Target, a bacterial cyclic nucleotide-binding domain-containing protein: MGEEPGQPRLAFVHADDVPWTEVIAQQHADRRVSVHEKFLEWTPERMVVLGRYDPGMVVERHGHASDNLVYVLEGALTVGDRHCPPGTLIVLETGAAFGPLIAGEEGALLFETWAGDVTPVPADKAGYQRLLDERGITRLPNPTFAPPPGVADGLGSGDRWS

Starting design, a 76-residue minibinder: GMTPAEVEEFRQELERMRAEVREIKREAGGTGNYSPAERAFMKRTYAAALILAAFENGDITSDELERYVRELRASQ

Predicted starting complex, target first:
Amino acid sequence: MGEEPGQPRLAFVHADDVPWTEVIAQQHADRRVSVHEKFLEWTPERMVVLGRYDPGMVVERHGHASDNLVYVLEGALTVGDRHCPPGTLIVLETGAAFGPLIAGEEGALLFETWAGDVTPVPADKAGYQRLLDERGITRLPNPTFAPPPGVADGLGSGDRWS
Amino acid sequence: GMTPAEVEEFRQELERMRAEVREIKREAGGTGNYSPAERAFMKRTYAAALILAAFENGDITSDELERYVRELRASQ
Repeated sequence: MGEEPGQPRLAFVHADDVPWTEVIAQQHADRRVSVHEKFLEWTPERMVVLGRYDPGMVVERHGHASDNLVYVLEGALTVGDRHCPPGTLIVLETGAAFGPLIAGEEGALLFETWAGDVTPVPADKAGYQRLLDERGITRLPNPTFAPPPGVADGLGSGDRWS
Repeated sequence: GMTPAEVEEFRQELERMRAEVREIKREAGGTGNYSPAERAFMKRTYAAALILAAFENGDITSDELERYVRELRASQ
């Protein structure tokens, strides 16, 4: 069932129909700790995901060259020194940086959107390394995954956290 | 990667962009009423500032800077 050319797009995406994809991995003691995402929408103009952060996940302080929204659905994040329980909306205007982000003991489930370029720009690599060292965490190679057809390779692909 | 001369050129470009953002904000008088073109320009300026700051702080490499700057310019 095809859409007529020249019509605006209307689409319905149910999260149960979208697989989890591992996008970040870390070694904590004897376990792998990951971020998985369901890519609900990924076009050149926007990305929308559900993000599942395993308990104790540590994400580097960073910003984006697009507007970014993060809504906490379950669990909790600590963002910098701010505790973000379910119901918290985090608003990042283009160029704003936040973090580090640390998932609580029950992890975190997030709804996230980007209105353009999704590539994180690191904002404190030395601090991130110190935090990882203090916690005995080792970064693992970025898992590989492919963008949908029509989205350019590179910044929005499996090299998101190079 | 970007050469030192290219980085300096980008830094000077950012300074001009920041000056224009300050003027846009002054003319808006605290109302927050910006045209779509003004909003886009402000966002480009903030993205450029983030990217340059990351390079100067050692958070990204010269090759990464070149890639980010190329993508930023291509969006225009």

The site consists mostly of target loops. The binder's second helix sets K43, A47 and L50 against target residues G63 to A65, D67, T94, G95 and V121. Binder D59 and I60, in the following loop, meet the target's P122 to K125 stretch, and the third helix lies against target T119 to V121 and L155.

All structures and outcomes here are computed, with no measured affinities behind them. Each candidate is compared with the template, meaning the best design so far.

Q: Is binding to the target enhanced by Y46->R?

A: Yes, greatly enhanced, in the prediction. On the second helix, tyrosine only grazes target T94 and G95, whereas arginine hydrogen-bonds to the T94 backbone. Its long, flexible side chain probably brings a donor within reach of that loop. Binder Y68 also gains packing against target P120. This candidate becomes the template.

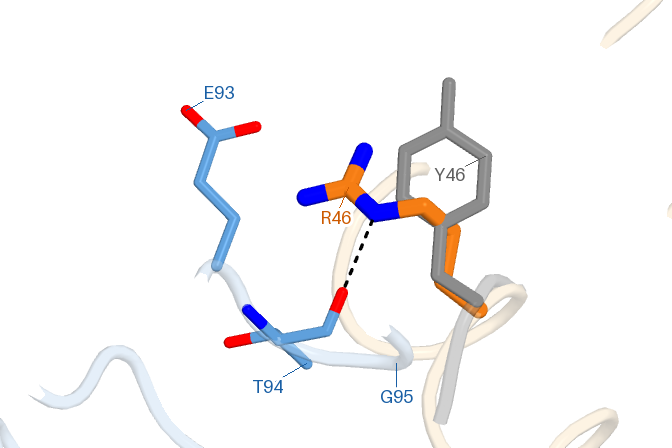
Y46->R beside target E93, T94 and G95, with the old side chain gray, the new one orange and target residues blue. Dashes in these pictures mark polar contacts in a single prediction; a bond that most other predictions lack is treated as absent in the text.

Q: Thinking about R46->T for the binder. Worth it?

A: Probably not; binding is predicted to fall sharply. The candidate cannot be placed reliably on the target, so its contacts are unknown. Threonine is presumably too short to replace arginine's bond to the target T94 backbone. R46 stays.

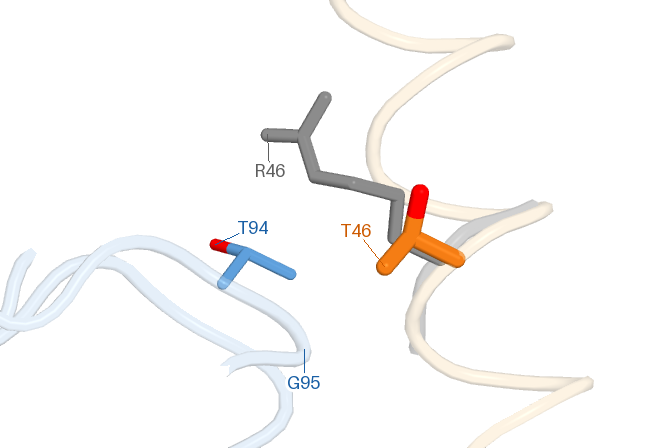
R46->T, laid onto the template's pose, near target T94 and G95.

Q: Might the Y68->V candidate be expected to bind more poorly?

A: Yes, poorer binding is expected. From the third helix, tyrosine lies across target T119, P120 and V121 and hydrogen-bonds to the P120 backbone. Valine touches target W161 instead. A small branched side chain seems unable to cover this loop as a ring does, and the template is unchanged.

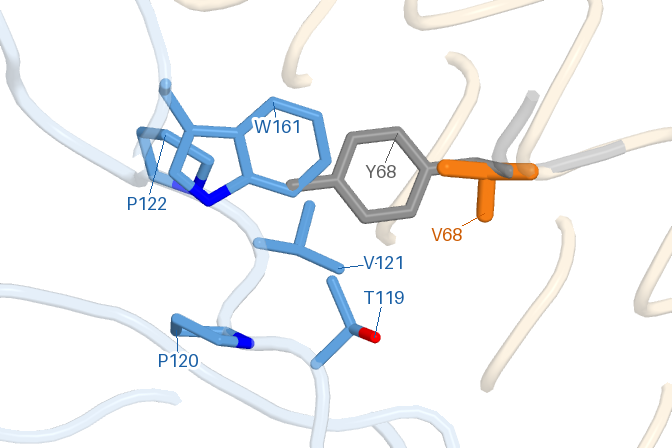
Y68->V with target T119 to P122 and W161.

Q: Does E71->R help or hurt?

A: It helps predicted binding. This third-helix glutamate puts a negative charge near another, target D117. Arginine forms a salt bridge with that aspartate, probably turning repulsion into attraction. The template now carries R46 and R71.

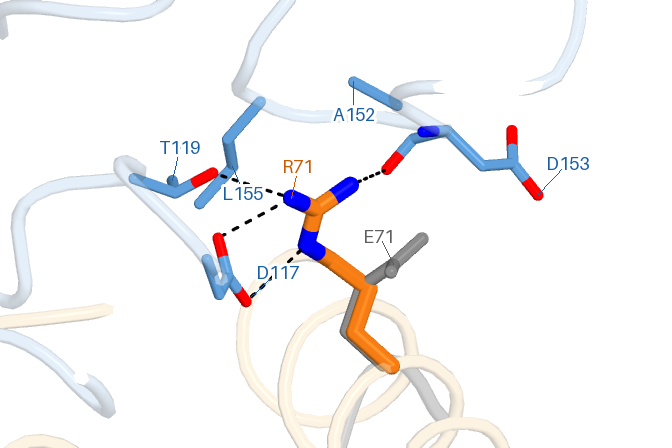
E71->R with target D117, T119, D153 and L155.

Q: What is the expected binding outcome of D59->K relative to the template?

A: Likely much impaired. The binder's loop aspartate nestles against target P122 to K125 and hydrogen-bonds to the K125 backbone. With lysine, no trustworthy binding arrangement emerges. A long, positive side chain may fit badly here, especially beside the target's own lysine. D59 stays.

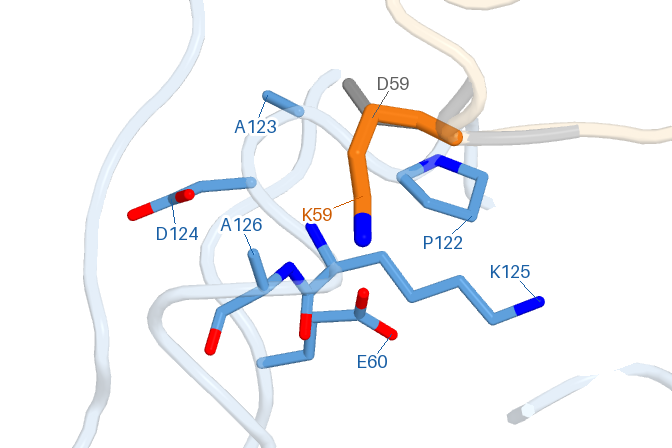
D59->K, laid onto the template's pose, near target E60 and P122 to A126.

Q: Hypothetically, would R67->K make this binder worse or better?

A: Neither, in the prediction. The template's third-helix arginine has no consistent partner, while lysine forms a salt bridge with target D159. That added contact brings no evident benefit, and the mutation is not kept.

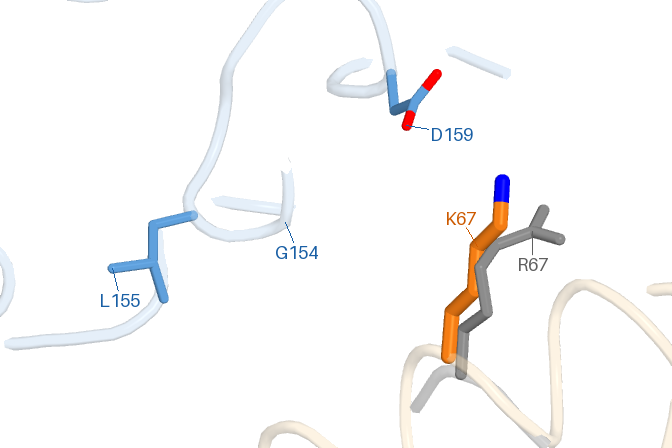
R67->K with target G154, L155 and D159.

Q: Is binding enhanced by D59->N?

A: No, predicted binding is essentially unaltered. Asparagine gives up aspartate's packing against target D124 and K125, but still touches P122 and A123 and hydrogen-bonds to the backbone of A123 and K125. The negative charge therefore appears dispensable. The template keeps D59.

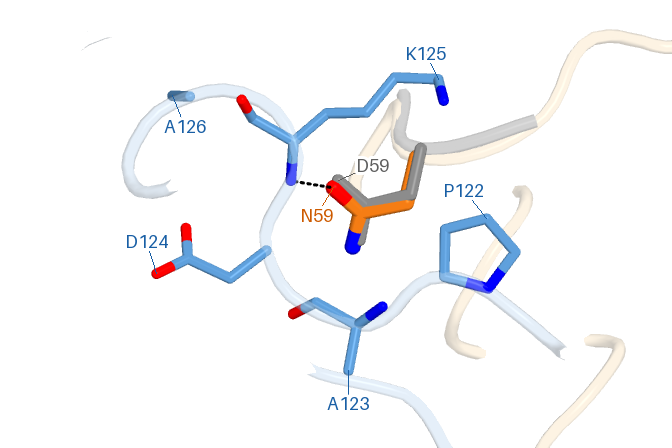
D59->N beside target P122 to A126.

Q: Is D59->P worth making?

A: Probably not; a large fall in binding is predicted. Of aspartate's packing partners, proline retains only target P122, although its backbone hydrogen-bonds to target K125. Proline has no polar side chain to offer, and its rigid ring may also distort the binder's loop. It is set aside.

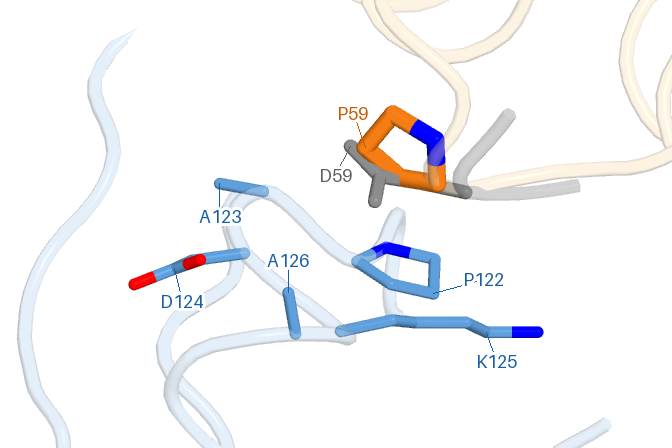
D59->P beside target P122 to A126.

Q: Might N57->D be expected to weaken binding?

A: No; predicted binding is similar. Neither residue makes a lasting target contact from this spot late in the second helix, which may explain the tolerance. Elsewhere, binder R67 gains a salt bridge with target D159, without evident benefit. The template stands.

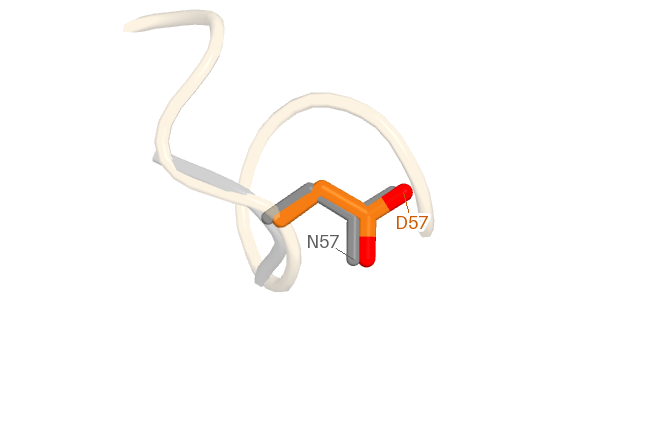
N57->D, with no target residue close enough to be drawn.

Q: Does D59->S help or hurt?

A: Neither, as modelled. Serine packs less widely than aspartate, against target P122 and A123, but hydrogen-bonds to the backbone of D124 and K125. Binder I51 also gains contact with target V121, and binder N57 bonds to the target A123 backbone. A small polar residue seems sufficient at position 59, though D59 remains in the template.

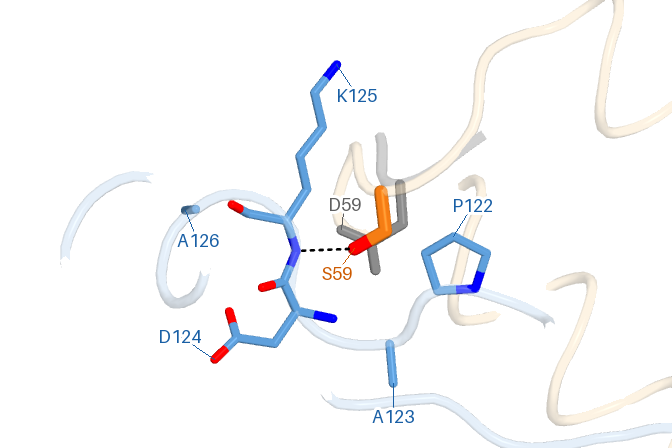
D59->S beside target P122 to A126.

Q: How is I51->Y expected to bind relative to the template?

A: Likely comparably. On the second helix, isoleucine just brushes target V121, while tyrosine rests against both A65 and V121. However, binder K43 loses its contact with target T94, and binder Y68 loses its packing and hydrogen bond with target P120. Gains and losses may cancel, and I51 stays.

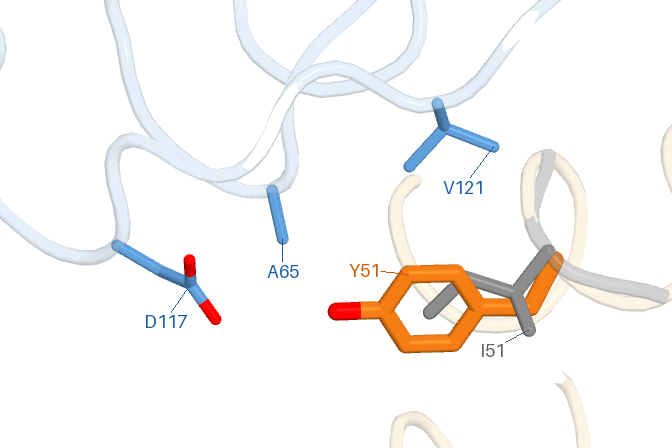
I51->Y with target A65, D117 and V121.

Q: Would A47->K make this binder worse at binding or better?

A: Much worse, by prediction. This second-helix alanine sits against target A65. Lysine keeps that contact, reaches target T94 and forms a salt bridge with D117, yet binder K43 comes away from target T94 and binder L50 from target H64. The extra bulk probably disturbs how the helix sits, outweighing the new charge pair. A47 stays.

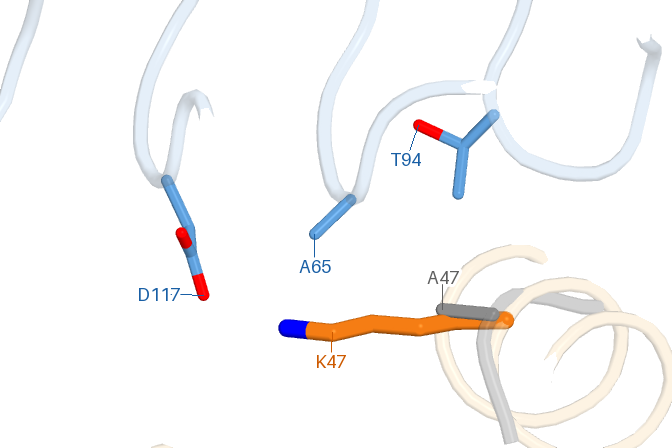
A47->K with target A65, T94 and D117.

Q: Is binding to the target enhanced by A54->V?

A: No, it is predicted to be greatly diminished. Alanine, also on the second helix, lightly touches target V121 and P122. Valine presses against V121 and A123, while binder L50 loses target H64 and binder D59 loses target P122. Even this modest enlargement may wedge the surfaces apart, and it is not kept.

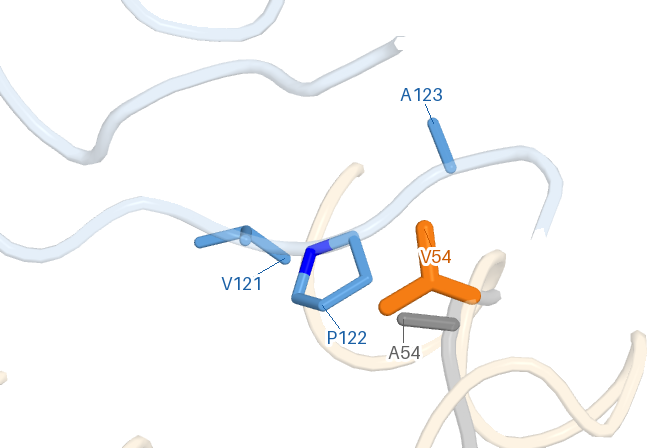
A54->V with target V121, P122 and A123.

Q: Thinking about K43->H. Worth it?

A: Probably not; binding is predicted to fall. From the second helix, lysine forms a salt bridge with target D67 and leans on T94, whereas histidine scarcely reaches either. Binder R46 gains a salt bridge with target E93 and packing against T94, but apparently this does not make up for a shorter, mostly neutral side chain. K43 stays.

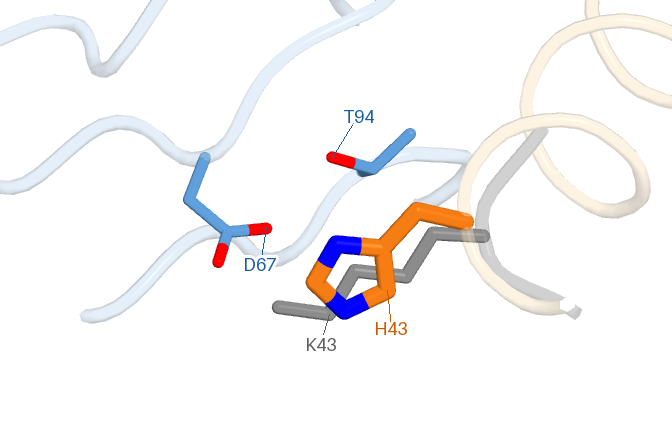
K43->H with target D67 and T94.

Q: Might the R71->H candidate be expected to bind more poorly?

A: Yes, poorer binding is expected. Arginine's salt bridge with target D117 gives way to glancing contacts with D117, D153 and G154. Binder E64 gains a hydrogen bond to target S162, seemingly too little to compensate. This suggests that a long, positive side chain contributes more than simply removing the original glutamate. R71 stays.

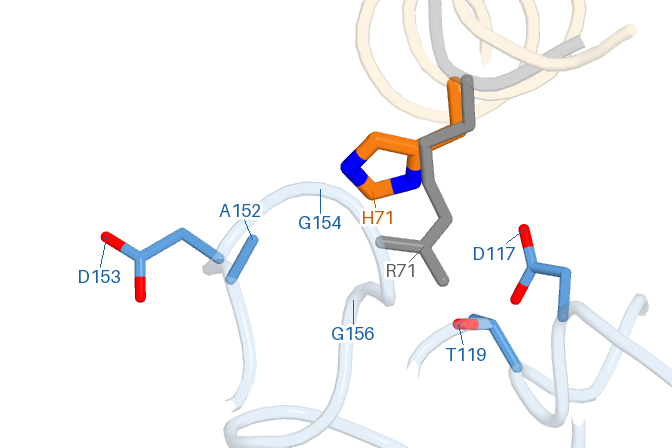
R71->H with target D117, T119, D153 and G154.

Q: Does Y68->H help or hurt?

A: It helps, in the prediction. Histidine keeps tyrosine's packing against target T119 and V121 but loses the contact and hydrogen bond with P120, so that bond appears unnecessary. Binder R71 now also packs against target D117. The smaller ring may let the third helix settle more closely, though the contacts only partly explain the gain. This candidate becomes the template.

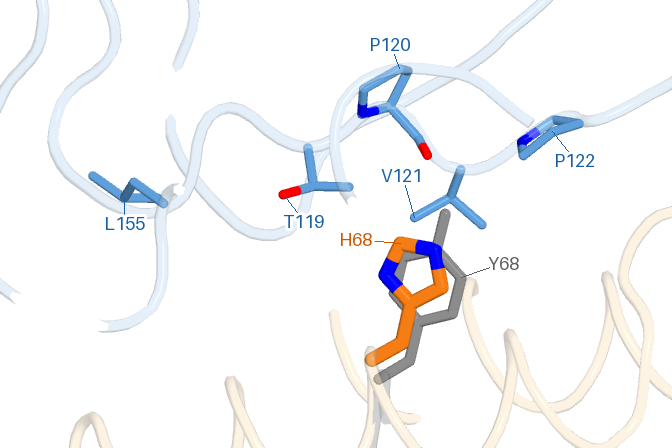
Y68->H with target T119 to P122 and L155.

The best design combines Y46->R, E71->R and Y68->H and is predicted to bind far better than the start, with a confidently modelled interface.

Final sequence: GMTPAEVEEFRQELERMRAEVREIKREAGGTGNYSPAERAFMKRTRAAALILAAFENGDITSDELERHVRRLRASQ

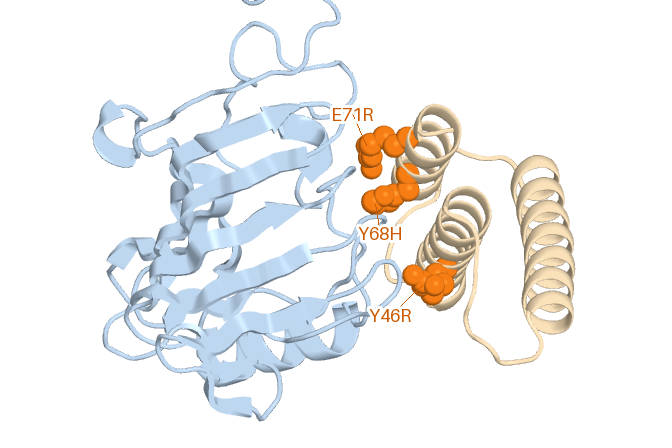
The whole final complex, with the target pale blue, the binder pale orange and the side chains that differ from the start as orange spheres.

Q: What does this target want from a binder?

A: The predictions favor long, positive side chains at three binder positions: K43 for target D67, R46 for the target T94 backbone, and R71 for target D117. In the final model, R71 also hydrogen-bonds to target T119 and joins binder R67 in pairing with target D159. At binder position 68 they favor a ring over target T119 and V121, with histidine ahead of tyrosine and valine behind both.

At binder position 59, they favor a small polar residue that can bond to the target backbone around K125, whether aspartate, asparagine or serine. Binder L50 and I60 supply hydrophobic packing, although neither is varied here. The mutations tried at binder positions 51, 57 and 67 make little difference.

The predictions disfavor lysine or proline at binder position 59, threonine or tyrosine at 46, glutamate at 71 and histidine at 43 or 71. They also favor keeping alanine at 47 and 54, where the larger residues tried gain contacts of their own while their neighbors lose theirs.